Substitutions in a minibinder against FliW

The surface covered on the target, flagellar assembly factor FliW from Nitrospirota, included an exposed strand edge and a hydrophobic patch bordered by loops. The 94-residue starting binder paired its first strand with that edge and laid its third helix across the patch.

Target sequence: MQLDTSRFGVLDIPEDSLLVFSSGLIGFSDYTKFVLLEGSAGLSYQWLQSVDDGNLAFVVVEPGLIKPNYEIRIQDDALREIAYQAGDTIGVLAIVTIPRGHPEKATVNLQGPLVLNVTKRKGKQIILNESYPLRYPLRSSQEEAVHNPAEPSPAAVHL

Starting binder: GDDDDDLRIVPRREGNVLTQTLTRGGRTITRERELKKDPDNPEDRRALKREAIEAAREQARYASRSGSSSSFPFLSYEEFLTFLANLYGFDLDQ

Backbone model:
Amino acid sequence: MQLDTSRFGVLDIPEDSLLVFSSGLIGFSDYTKFVLLEGSAGLSYQWLQSVDDGNLAFVVVEPGLIKPNYEIRIQDDALREIAYQAGDTIGVLAIVTIPRGHPEKATVNLQGPLVLNVTKRKGKQIILNESYPLRYPLRSSQEEAVHNPAEPSPAAVHL
Amino acid sequence: GDDDDDLRIVPRREGNVLTQTLTRGGRTITRERELKKDPDNPEDRRALKREAIEAAREQARYASRSGSSSSFPFLSYEEFLTFLANLYGFDLDQ
């Protein structure tokens, strides 16, 4: 399919690369179809591009690159929503916010990660408890992670 | 849900190896993936910096071509490069 995007021009999107977030994302509940676009070769960031609106995309990173001791727990009803079965490939991504004019203040949402069933191409944004950082600073991630080891509460919360 | 039915996911990084451990109902699956570049290796860090500069240039070239649409959010070359530098821990002062 062809998608006209504001950041990348017209993209030719394979239908089998489509990711379905049946509940959307927080603040974007009507946007249920996305595609992951790789960043530059050798770099580990990605773009989560909306297929429903070519003007909407998020920069996402893997939390394992950002915060040591990060862990999450996904409840059974969220697992059913993404059709999880043992052996499925699971990805965990987190949305980056880069404040305009202040890129040094970029943060990663570690409280609301995206859980992707890559095998089934289904995803869900889950909400973890308040002990997870909502605005984890990217610039200080290595130093902050050492002084603030993850003590995750059990439970992923979903709405 | 029952806590035993929950899926626990533990992502970790050591050097250029990403490990993901999934645990549910007492069963554990571990998968590893190797990054092409190790950010802690000085030669790989220089290569990541070159890739980041090219990525930031590409974003800047596209934003310039797309015109002035008010619904077109974009990051400047410097903003995106700063984000990548912070992500990989390299220095922009050169």
């Amino acid at each position: 399919m062809q998608l006209d995007t504001s950041r990348f021009g017209v993209l030719d999107i394979p239908e089998d690369s489509l990711l379905v977030f049946s509940s959307g994302l927080i603040g974007f509940s009507d946007y249920t179809k996305f595609v992951l676009l790789e960043g530059s070769a050798g770099l580990s960031y990605q773009w989560l591009q909306s297929v429903d609106d070519g003007n909407l995309a998020f920069v996402v990173v893997e939390p394992g690159l950002i915060k040591p001791n990060y862990e999450i727990r996904i409840q059974d009803d969220a697992l059913r929503e993404i059709a999880y079965q043992a052996g499925d490939t699971i990805g965990v991504l987190a949305i980056v916010t880069i404040p305009r004019g202040h890129p040094e203040k970029a943060t990663v949402n570690l409280q609301g990660p995206l859980v992707l069933n890559v095998t089934k191409r289904k995803g869900k944004q889950i909400i973890l408890n308040e002990s997870y950082p909502l605005r984890y600073p990217l610039r200080s991630s290595q130093e902050e992670a050492v002084h603030n080891p993850a003590e995750p509460s059990p439970a992923a919360v979903h709405l | 849900g029952d806590d035993d039915d929950d899926l626990r996911i533990v992502p970790r990084r050591e050097g250029n190896v990403l490990t993901q451990t999934l645990t549910r109902g007492g069963r554990t699956i571990t998968r590893e993936r190797e990054l092409k570049k190790d950010p802690d290796n000085p030669e790989d860090r220089r290569a990541l910096k070159r890739e980041a500069i090219e990525a930031a240039r590409e974003q800047a070239r596209y934003a310039s071509r797309s015109g002035s649409s008010s619904s077109f959010p974009f990051l400047s070359y410097e903003e995106f490069l700063t984000f990548l530098a912070n992500l990989y821990g390299f220095d922009l002062d050169q």

All structures and outcomes here were computed, and none was measured at the bench. Each trial altered the parent sequence, meaning the best design up to that point.

Trial 1. L7F/R24F/E79L/Y88F. Binder L7, in strand 1, paired its backbone with target I74, and loop residue R24 formed a salt bridge with target D76. In helix 3, E79 and Y88 hydrogen-bonded to target G101 and S44, respectively. With these substitutions, affinity was predicted to decrease sharply. No reliable pose emerged, so contacts could not explain the loss.

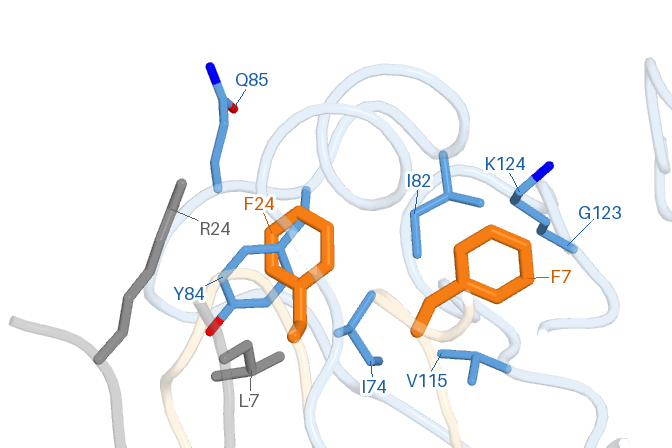
L7F/R24F laid onto the parent pose near target I74 and Y84, with old side chains gray, new ones orange and target residues blue. These views use one predicted model apiece and draw its polar contacts as dashes; the text counts only contacts that most of the models share.

Trial 2. R12T/K37Y/Y62R/N86D. Binder R12 (strand 1) touched target N69, K37 (loop) grazed target G42, Y62 (helix 1) lay along target S6 to G9, and N86 (helix 3) met target L138. The predicted verdict was an improvement, and this became the parent sequence. D86 gained a salt bridge with target R139, Y37 settled against target G42, and R62 contacted target R7 and F8, while T12 lost steady contact. The new charge pair plausibly helped, though no substitution was isolated.

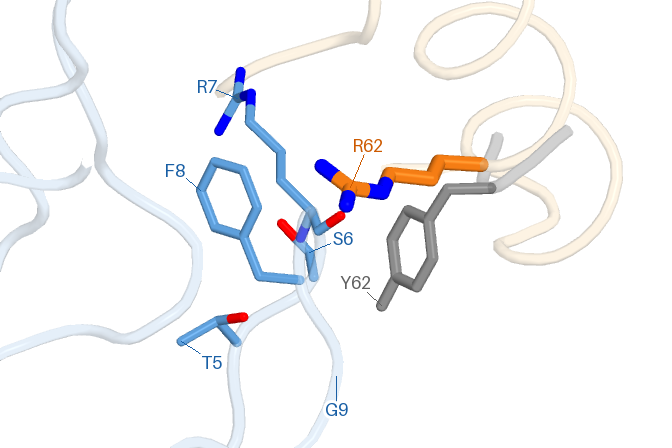
Y62R beside target T5, S6, R7, F8 and G9.

Trial 3. Q20N/R24M/P73L/L75K. Binder Q20 (strand 2) hydrogen-bonded to target I90, R24 paired with target D76, P73 (helix 2) brushed target R7, and L75 (loop) rested on target I98. Where these changes were made, modelled affinity fell steeply. N20 kept its bond and L73 reached target W47, but M24 lost the salt bridge and K75 sat near target R100. Lost attraction and new repulsion may both have contributed.

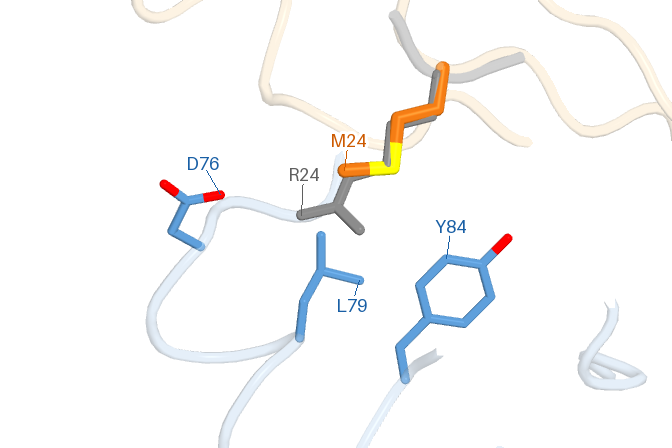
R24M with target D76, L79 and Y84.

Trial 4. L7I/R31K/R62I/E79N. Binder L7 nestled among target I74, L79 and Y84. R31 (strand 3), R62 and E79 hydrogen-bonded to the target backbone at G87, R7 and G101, respectively, and E79 also paired with target R100. As long as this set was included, the binder was expected to underperform the parent sequence. I7 kept the leucine's contacts, but the other three gave up those polar interactions, the likelier source of the loss.

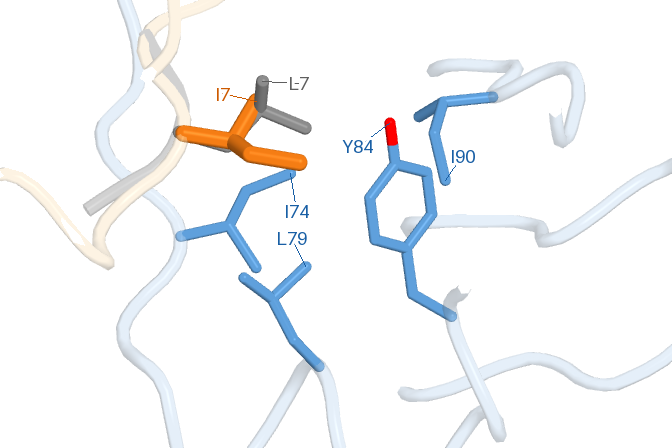
L7I among target I74, L79, Y84 and I90.

Trial 5. G1N/F72E/P73G/F74Y. Binder G1, at the chain end, had no steady partner. F72 (helix 2) touched target N55 and L56, P73 skimmed target R7, and F74 (loop) lay against target S6 and R7. Set against the parent sequence, the variant was about equal in predicted binding and was not kept. E72 lost the packing, while G73 and Y74 hydrogen-bonded to target R7, so gains and losses may have cancelled.

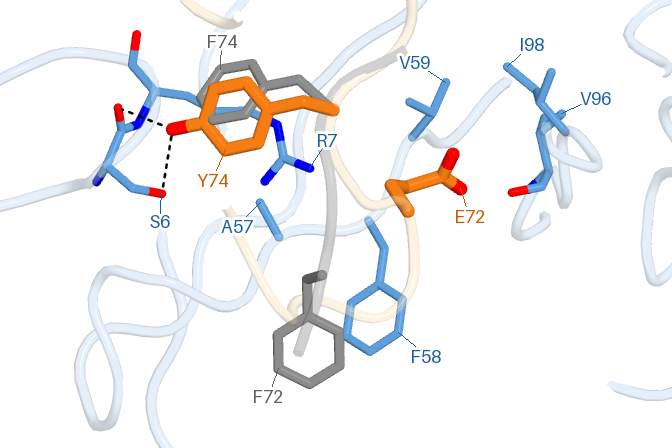
F72E/F74Y near target S6, R7 and I98, with the old binder laid onto the new pose.

Trial 6. G1Y/L7W/I9E/K36V. Binder L7 and I9, both in strand 1, paired with target I74 and I72, and I9 also touched target I90 and V92. Loop residue K36 met target G42, while G1 lay free. Given these substitutions, computed affinity decreased greatly. The variant could not be placed with confidence. A charge among hydrophobic side chains and a bulky ring nearby may have disrupted the strand pairing.

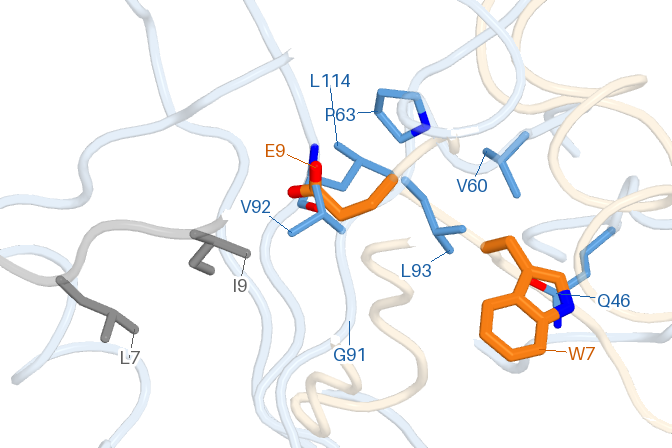
L7W/I9E laid onto the parent pose, with target P63, G91, V92 and L93.

Trial 7. R62Y/G67S/P73V/D86L. Binder R62 contacted target R7 and F8, G67 (loop) had no steady partner, P73 grazed target R7, and D86 paired with target R139. In summary, the prediction was a setback. Y62 still met target R7 and F8, and S67 and V73 added nothing. L86 touched target E104 and L138 without the salt bridge, whose loss was a plausible cause.

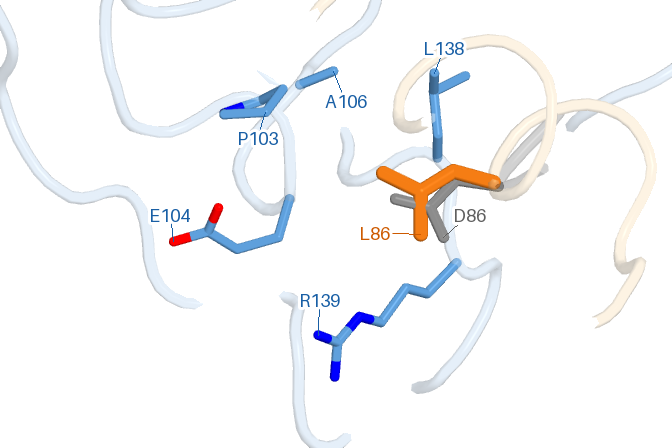
D86L with target E104, L138 and R139.

Trial 8. L18M/Q20R/F80I/F83H. In binder strand 2, L18 touched target L65 and Q20 bonded to target I90. In helix 3, F80 lay on target Y45 and W47, and F83 on target Y45, V59, V96, I98 and L138. Where these were replaced, predicted affinity plunged. The pose moved, and although the first three positions kept their partners, H83 touched only target P103. Histidine was probably too polar for the phenylalanine's hydrophobic site.

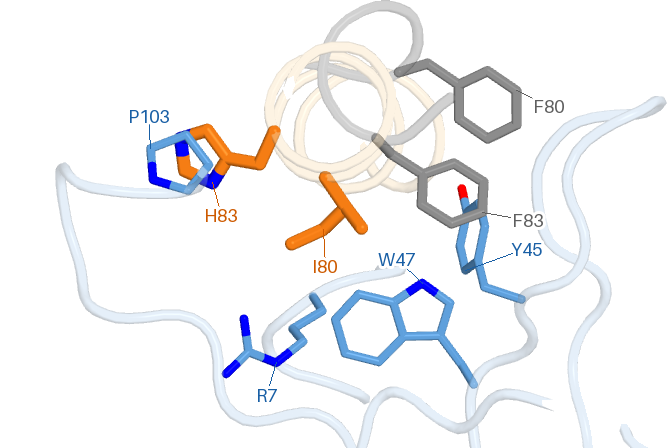
F83H/F80I near target Y45, W47 and P103, with the old binder laid onto the new pose.

Trial 9. P11L/Q59Y/F72E/P73Y. Binder P11 (strand 1) touched target G64, Q59 (helix 1) grazed target W47, F72 met target N55 and L56, and P73 brushed target R7. With this set included, the binder was predicted to outbind the parent sequence, which it replaced. L11 reached target P63 and V92 and made backbone hydrogen bonds with target N69 and Y70. Y59 rested on target W47, Y73 on target S6, R7 and N55, and the E72 backbone bonded to target R100. Proline lacks a backbone NH, so replacing P11 may have extended the strand pairing, while the tyrosines added packing.

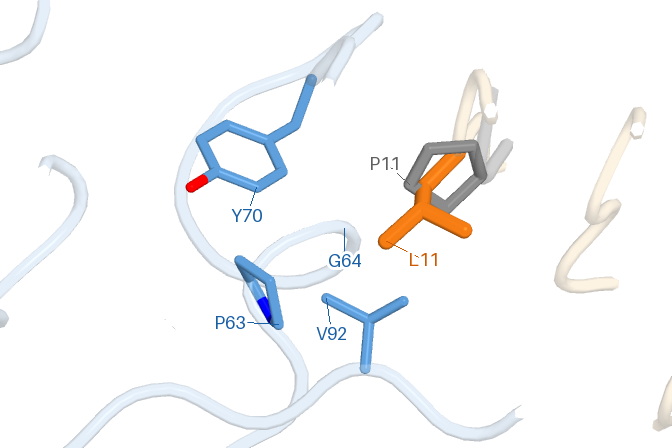
P11L with target P63, G64, Y70 and V92.

Trial 10. Y59N/F83K/L84I/L87I. Binder Y59 covered target W47, F83 filled the hydrophobic patch, and its helix neighbours L84 and L87 touched target Y45 and V61, respectively. Compared with the parent sequence, the variant's modelled binding was far inferior. In an altered pose, K83 only grazed target G27, both isoleucines moved to target I26, and N59 hardly reached target W47. The cost of burying a lysine may have displaced the helix.

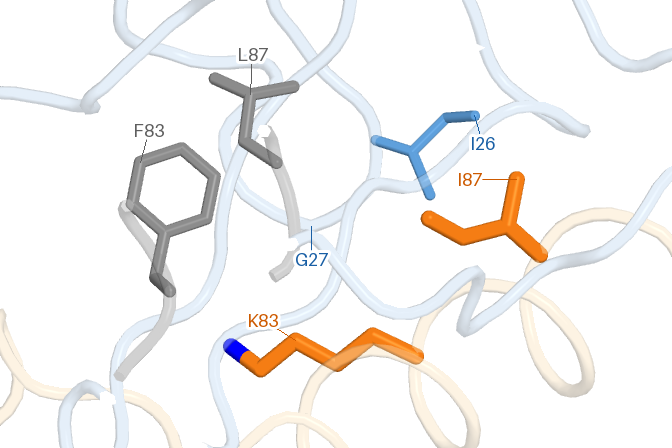
F83K/L87I near target I26 and G27, with the old binder laid onto the new pose.

Trial 11. L7F/L22F/E79W/D86K. Binder L7 lay against target I74, L22 (strand 2) touched target I90, E79 bonded to target G101, and D86 paired with target R139. With these changes, affinity was expected to decrease steeply. The pose shifted, though both phenylalanines kept the leucines' partners. W79 lost the hydrogen bond, and K86 bonded to the backbone of target R139 without a salt bridge. Added bulk and the charge reversal were both possible causes.

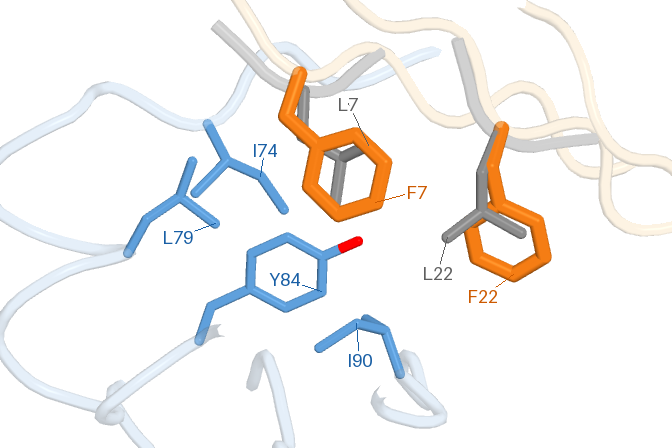
L7F/L22F with target I74, L79, Y84 and I90.

Trial 12. R8N/I9F/Y59L/T82D. Binder R8 (strand 1) formed a salt bridge with target E71, I9 sat among target I72, I74 and V92, Y59 covered target W47, and T82 (helix 3) touched target P103. The computed verdict was a large setback. N8 traded the salt bridge for a hydrogen bond, F9 exchanged target I74 for I90, L59 lost contact, and D82 kept its partner. Lost aromatic packing or a crowded strand might have been responsible.

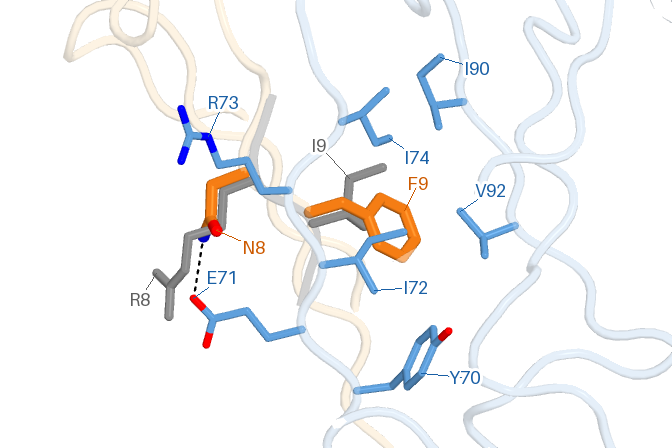
I9F/R8N along target E71, I72 and I74, near I90 and V92.

Trial 13. V10L/R13F/T28L/F80R. In binder strand 1, V10 touched target N69 and E71, and R13 skimmed target L65. T28 (strand 3) had no steady partner, while F80 lay on target Y45 and W47. Once these substitutions were made, predicted affinity dropped far. L10 kept its contacts and F13 settled on target L65. R80 hydrogen-bonded to target Y45 but left W47, suggesting that arginine replaced the ring poorly.

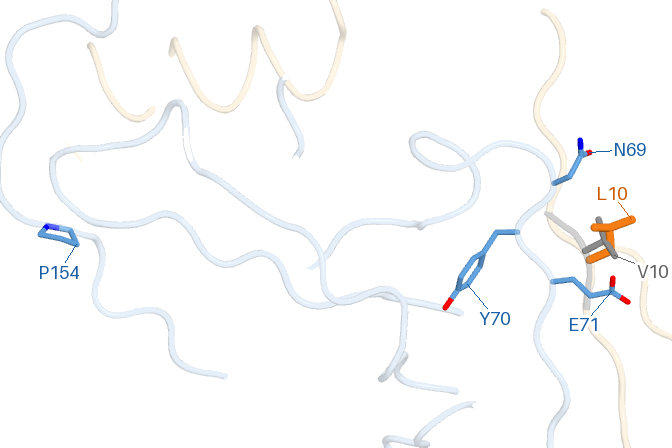
V10L beside target N69, Y70 and E71.

Trial 14. L7I/R8V/I9T/R27Y. Binder L7, R8 and I9 faced target I74, E71 and I72, respectively, and R27 (strand 3) made no lasting contact. Carrying this set, the binder was predicted to track the parent sequence closely, and it was not adopted. I7 and T9 preserved their backbone pairing, although V8 lost the salt bridge and T9 touched only target I72. Compact, beta-branched residues favor strands, which may explain the tolerance.

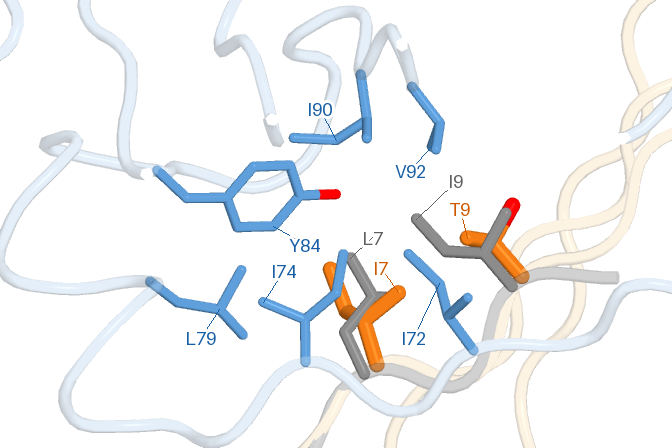
L7I/I9T with target I72, I74, L79 and Y84.

Trial 15. E51I/R62E/S71Q/L75Y. In binder helix 1, E51 touched target L43 and R62 touched target F8. S71 (helix 2) grazed target R100, and L75 met target I98. Against the parent sequence, computed binding was about the same, and the parent was retained. I51 and Y75 kept their partners, whereas E62 and Q71 lost contact, suggesting that those two positions contributed little in this background.

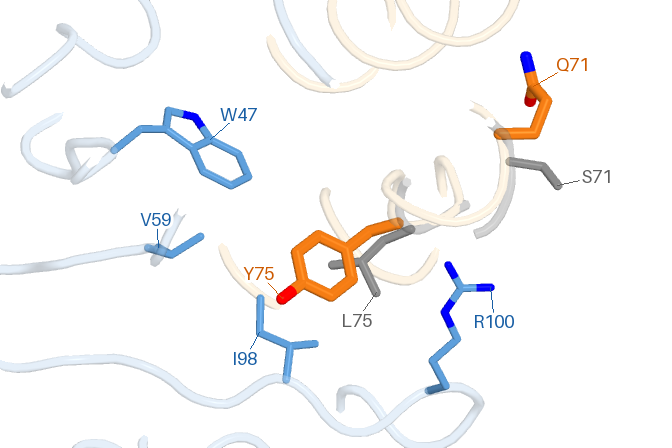
L75Y/S71Q near target W47, V59, I98 and R100.

The best design came from trial 9 and combined R12T/K37Y/Y62R/N86D with P11L/Q59Y/F72E/P73Y. Its predicted binding was far better than the start's, with a confidently modelled interface.

Final binder: GDDDDDLRIVLTREGNVLTQTLTRGGRTITRERELKYDPDNPEDRRALKREAIEAAREYARRASRSGSSSSEYFLSYEEFLTFLADLYGFDLDQ

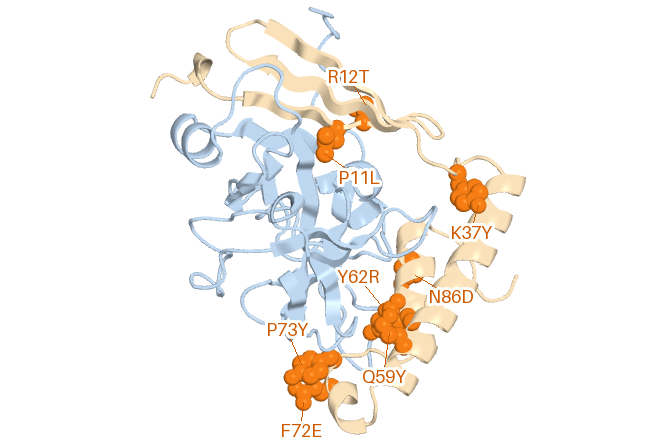
The whole final complex, with the target pale blue, the binder pale orange and side chains that differ from the start as orange spheres.

The predictions favored a binder anchored in two places, although grouped substitutions left each single-position preference an inference. One anchor was binder strand 1, paired along target N69 to I74, with compact, uncharged side chains at binder positions 7 and 9 and leucine rather than proline at 11. The other was helix 3, with binder F80 and F83 on the hydrophobic patch around target Y45, W47, V59 and I98, flanked by binder E79 near target G101 and binder D86 opposite target R139. Tyrosines at binder positions 59 and 73 added packing on target W47 and R7.

Changes to avoid, seen only in variants predicted to bind worse, included aromatic rings at binder positions 7 or 9, a charge at 9, polar or charged replacements for F80 or F83, and removal of R24, E79 or D86. The salt bridge from binder R8 and the arginine at position 62 appeared dispensable in the final background.